# A helical minibinder against a bacterial STAS domain

## The target surface

The binder covers a largely helical face of a bacterial STAS domain-containing protein, where leucines and alanines lie among polar and charged side chains. It is a 79-residue minibinder that meets this face with two helices and the loop between them. All complexes described here are models, and all binding outcomes are computed from them rather than measured.

Target sequence: MSDSPGITTLRLRPSLDPTAIEELLRDLRKARNTAVVVEAGDVARVSTVALQALLSAWMTWRSDGHDFHVAAASPALVDAAALLGLPRDFLAREGLAS

Starting binder: MPSKKEKEKAREKFIEDWLKYFEDPENEFDSWIYRMAILGLEEHIKSTGIKSEKVIELYNLLKKLREEAEREERKEKSN

The binder's first helix runs past target I21, V49, Q52, L83 and L84. Its loop lies by target L25 and R29, and its second helix crosses target S56, T60 and D64. Mutations always refer to the binder. Each mutant is compared with the parent, the best design up to that point.

## The edges of the interface

The first mutation, K7R, replaces a lysine that grazes target A82 and L83. It is predicted to leave binding unchanged, and the parent stays. The arginine only brushes target L83, so either basic residue seems to suit this peripheral site.

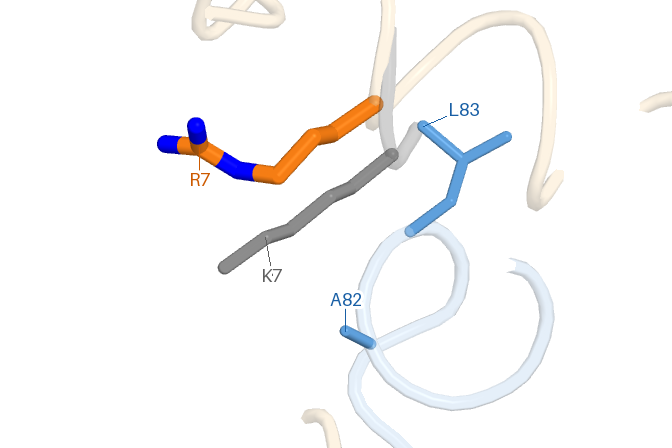
K7R beside target A82 and L83, with the old side chain gray, the new one orange and target residues blue. Each close-up shows one of several predicted models, with close polar atoms joined by dashes; some don't hold up in repeat predictions, and the text doesn't count them.

E43D shortens a glutamate that rests against target L55 and M59. The computed verdict is that binding holds steady, and the mutation is not kept. Aspartate still reaches target M59, suggesting that the L55 contact is dispensable.

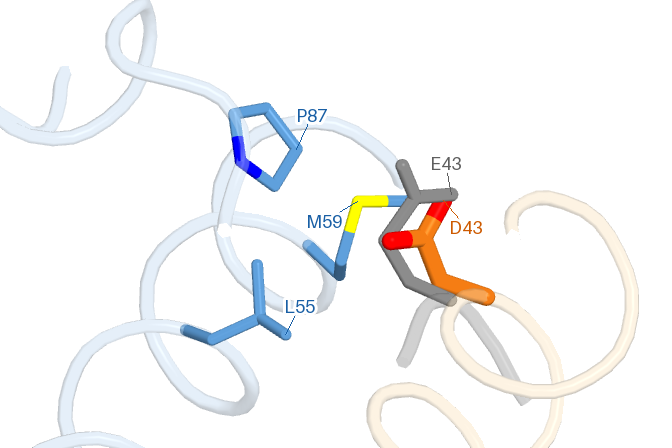
E43D with target L55, M59 and P87.

In P2L+E6L+R35E, the original P2 packs against target L83, E6 skims it, and R35 forms a hydrogen bond to target S63 and a salt bridge with D64. With these mutations, predicted binding goes down. L6 stays marginal, while L2 and E35 make no lasting contact. Placing an acid near target D64 is a plausible cause, although the effects cannot be separated.

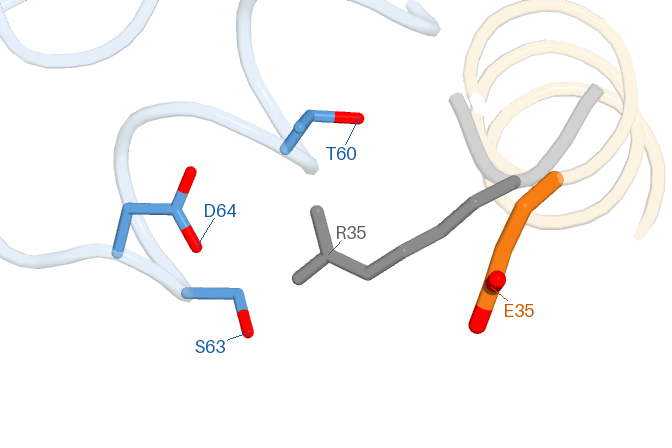
R35E with target T60, S63 and D64.

L41V trims a leucine that hardly reaches target Q52. In silico, it makes no real difference, and the parent is retained. Valine is equally remote, which probably explains the tolerance.

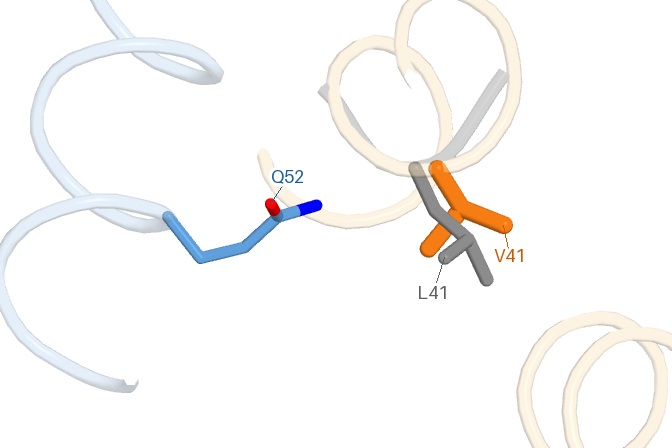
L41V with target Q52.

## The loop and the polar contacts of the second helix

E6F+E28D+D30F alters the marginal E6, the non-contacting E28, and D30, which forms a salt bridge with target R29. The mutant is predicted to impair binding. F6 now packs against target L83, D28 remains free, and F30 lies against target R29 without pairing with its charge. The added nonpolar contact may not repay the lost salt bridge.

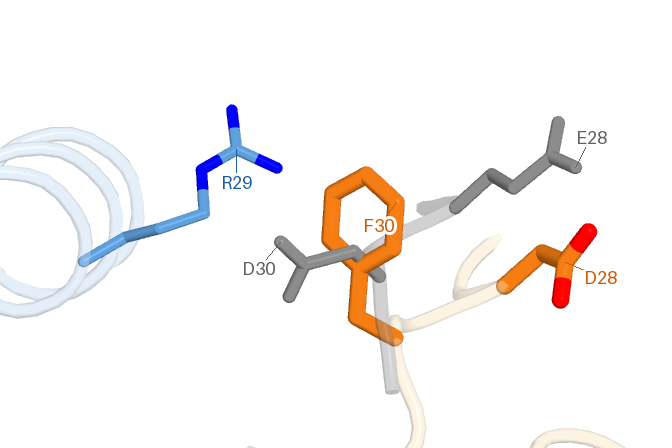
D30F and E28D with target R29.

H44L removes a histidine that hydrogen-bonds to target Q52 and packs against Q52, L84 and L86. The modelled verdict is no change, so histidine stays. Leucine only grazes target L55 and L86, but binder F14 gains contact with target T48, L51 and L84, perhaps compensating.

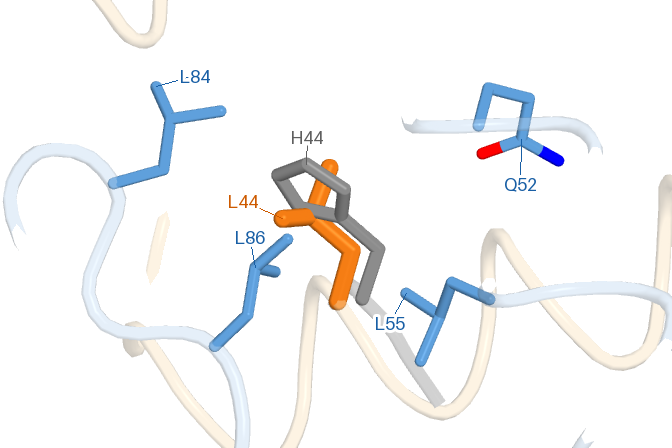
H44L with target Q52, L55, L84 and L86.

R35H changes only the arginine that engages target S63 and D64. When it is made, predicted binding falls. Histidine holds neither partner, probably because it is shorter and mostly uncharged. This single mutation shows that position 35 matters in the models.

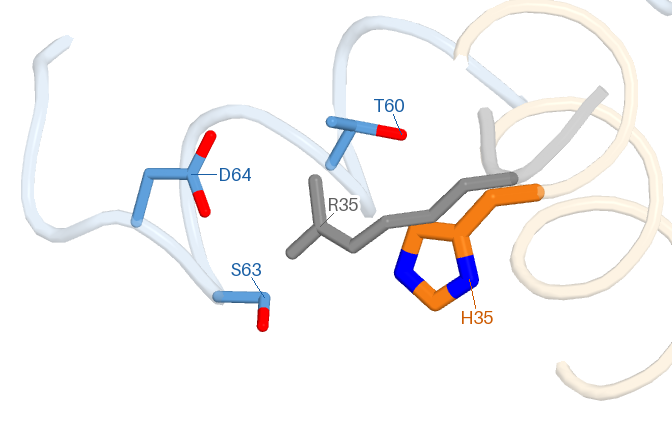
R35H with target T60, S63 and D64.

E6I+E28Q+R35H combines that substitution with changes to E6, at the fringe of target L83, and the free E28. Tested in silico, it looks like a step down. I6 and Q28 merely brush target L83 and R26, respectively, and H35 is again unpaired. R35H could account for the loss by itself.

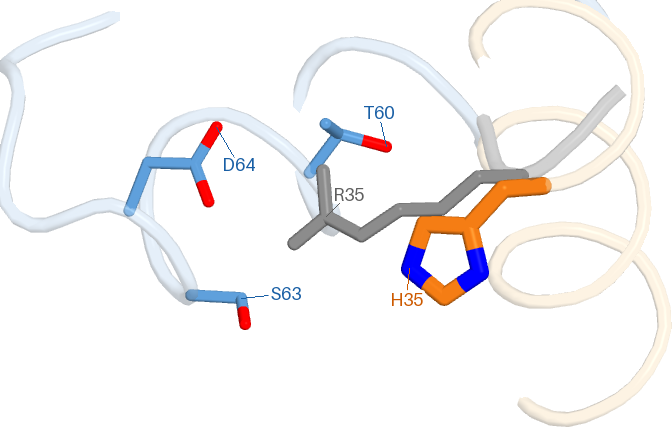
R35H in the triple mutant, with target T60, S63 and D64.

## The aromatic residues and the centre of the face

K7R+Y21W+R35K changes K7 near target A82 and L83, Y21 against target I21, and R35 at target S63 and D64. It is predicted to improve binding and becomes the parent. W21 spreads across target I21, L25 and V49, while R7 remains peripheral and K35 has no stable partner.

Since K7R alone is neutral, the larger ring covering nonpolar surface is the likeliest source of the gain, though no mutant isolates it. Lysine's positive charge may soften the loss of the salt bridge.

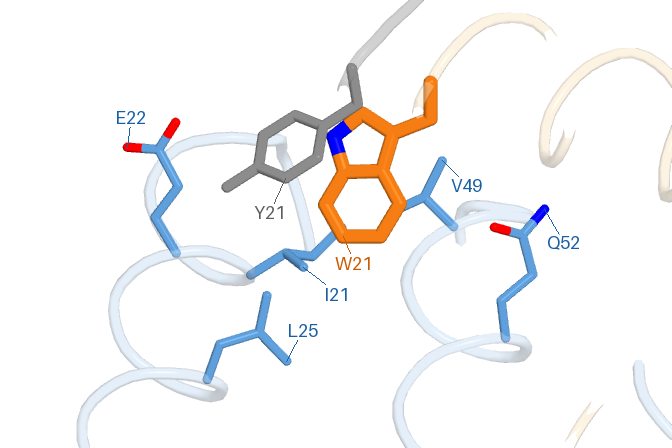
Y21W with target I21, E22, L25, V49 and Q52.

R11H+F29Y+W32F comes next. In the parent, R11 packs against target L84 and hydrogen-bonds to its backbone, F29 skims target L25, and W32 contacts target L28, R29, R32 and W61. The computed verdict is weaker binding. H11 loses the hydrogen bond, Y29 settles on target L25, and F32 trades target L28 for T60. Shorter reach at 11 or a smaller ring at 32 could be responsible.

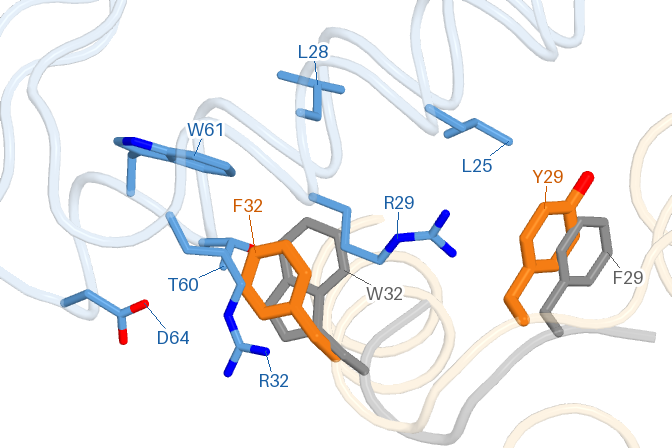
W32F and F29Y with target L25, L28, R29, R32, T60, W61 and D64.

A37E lengthens an alanine that scarcely touches target S56. With this change, predicted binding goes up, and the mutant becomes the parent. Glutamate hydrogen-bonds to target Q52 and S56, apparently supplying acceptors for polar groups that alanine cannot satisfy.

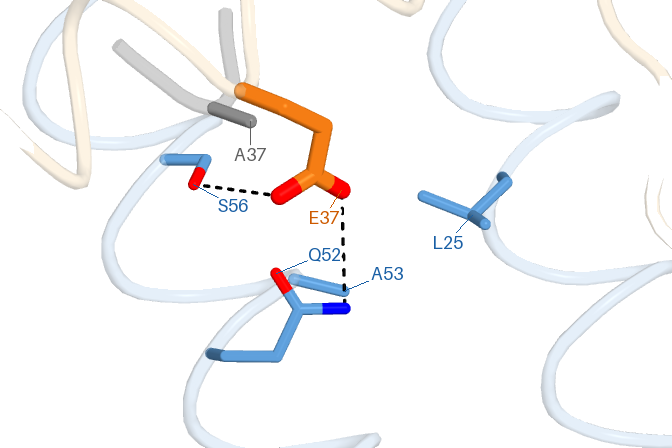
A37E with target L25, Q52, A53 and S56.

F29Y+K35R alters F29, now lying against target E22, L25 and R26, and the unpaired K35. In silico, the pair looks like an upgrade, and both are carried forward. Y29 keeps only the target L25 contact, while R35 restores the salt bridge with target D64. That bridge is the more evident explanation, but tyrosine may also contribute.

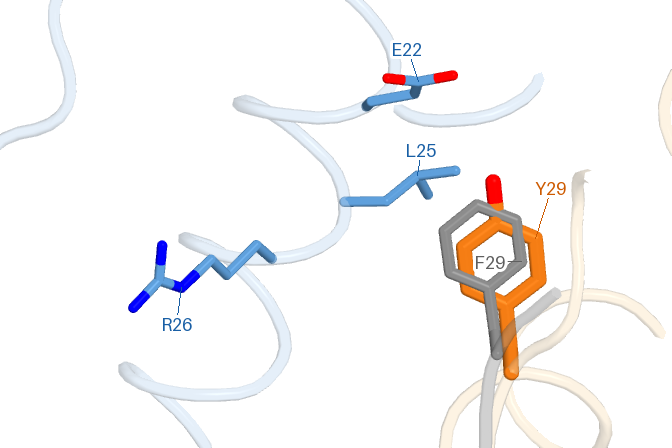
F29Y with target E22, L25 and R26.

## The packing face of the second helix and its neighbours

M36L replaces a methionine nestled among target L28, S56, A57 and T60. It is predicted to impair binding severely. Leucine keeps these contacts except target L28. Its branched shape may fit poorly where flexible methionine can extend, though the modest contact change does not fully explain so large a loss.

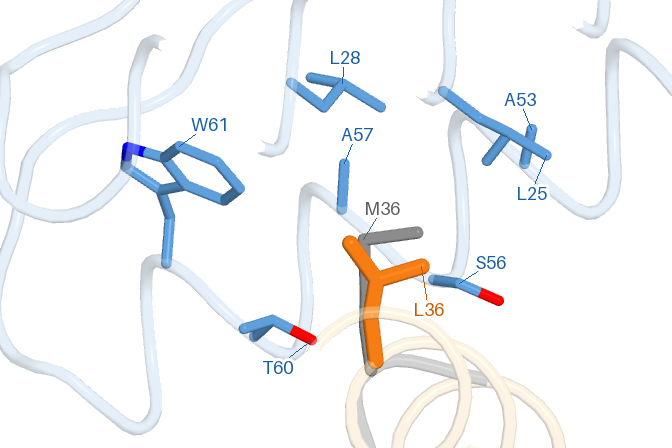
M36L with target L25, L28, A53, S56, A57, T60 and W61.

I33T changes an isoleucine that leans on target R29. The modelled verdict is steady binding, and the parent stands. Threonine makes only glancing contact with target R29, so this packing seems to contribute little.

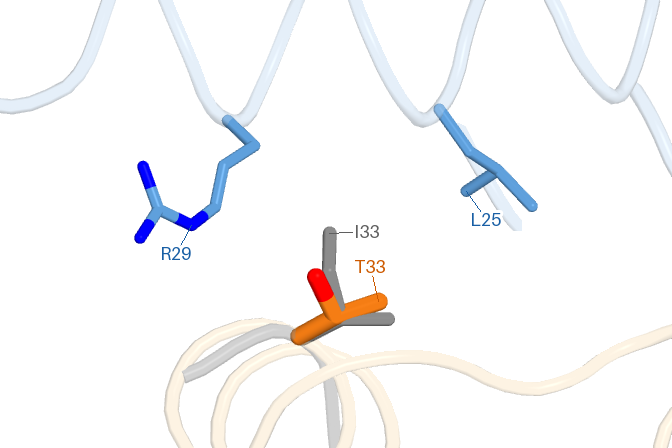
I33T with target L25 and R29.

R11Q+E37Q+L39H affects R11, which hydrogen-bonds to the backbone of target L83 and L84, E37, which bonds to target S56, and L39, which rests on target T60. With these together, predicted binding drops sharply. Q11 retains its hold on target L84 but not L83, Q37 loses its hydrogen bond, and H39 still packs against target T60. Weakened polar anchoring on both helices is a reasonable, unproven explanation.

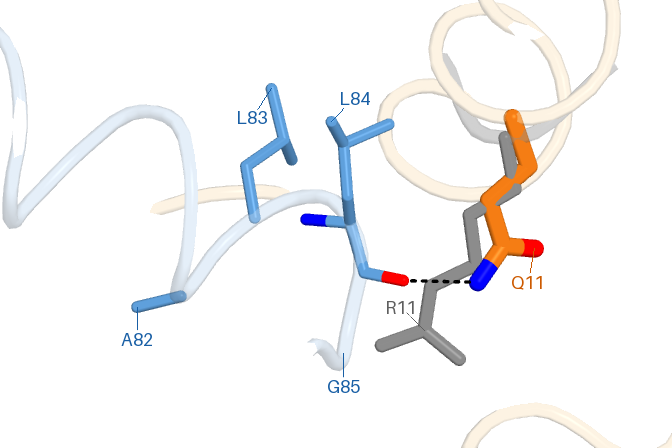
R11Q with target A82, L83, L84 and G85.

In W18Q+I33W+R35Q, the parent's W18 packs against and hydrogen-bonds to target Q52, I33 touches target R29, and R35 pairs with target D64. In silico, the mutant looks like a downgrade. W33 spans target L25, L28 and R29, but Q18 loses the hydrogen bond and Q35 the salt bridge. The result is consistent with a preference for positive charge at 35, although the other mutations may share the blame.

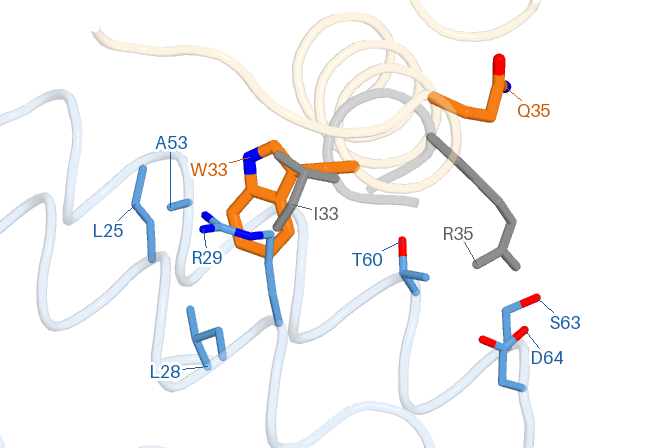
I33W and R35Q with target L25, L28, R29, A53, T60, S63 and D64.

I33L+L39N+H44R replaces residues that pack against target R29, T60 and L55, respectively. The computed verdict is much weaker binding. L33 shifts to target L25, N39 hydrogen-bonds to target T60, and R44 bonds to the backbone of target L84 while touching L86. Binder F14 loses target L51 and L86, so the new polar contacts may come at the expense of nonpolar packing.

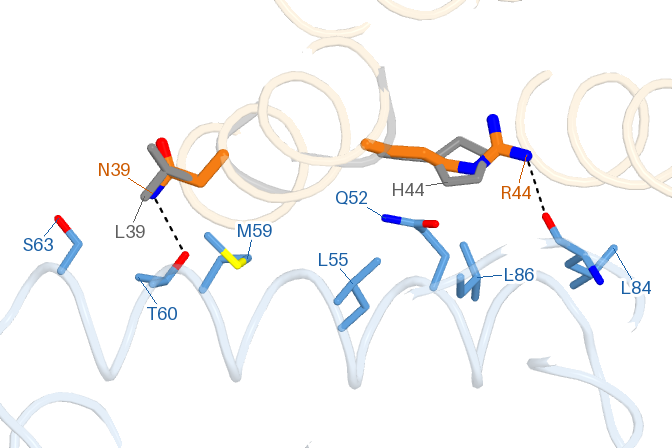
H44R and L39N with target Q52, L55, M59, T60, S63, L84 and L86.

## The final complex

The best design is the parent produced by F29Y+K35R. It differs from the start by K7R+Y21W+F29Y+A37E, with arginine restored at 35. It is predicted to bind far better than the starting binder, and its interface is modelled with confidence.

Final binder: MPSKKEREKAREKFIEDWLKWFEDPENEYDSWIYRMEILGLEEHIKSTGIKSEKVIELYNLLKKLREEAEREERKEKSN

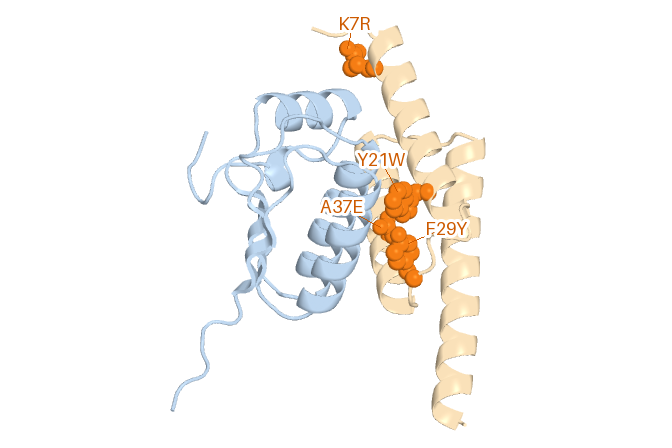
The final complex, with the target pale blue, the binder pale orange and side chains that differ from the start as orange spheres.

## What the target asks of a binder

The predictions favor large aromatic side chains on the first helix: tryptophan at 21 over target P18, I21, E22 and V49, with W18 on target Q52 and F14 among target T48, L51, Q52, L84 and L86. On the second helix, W32 covers target R29, R32, T60 and W61.

Single mutations give the firmest guidance, favoring methionine at 36 between target L28 and T60, glutamate at 37 facing target S56, and arginine at 35 opposite target D64. Combined mutants tentatively support R11 at the backbone of target L83 and L84, D30 beside target R29, and L39 on target T60.

Positions 7, 33, 41, 43 and 44 each tolerate the single substitution tested. The predictions argue against leucine at 36, against acidic or neutral replacements at 35, and against giving up established salt bridges for extra nonpolar contact at the margins.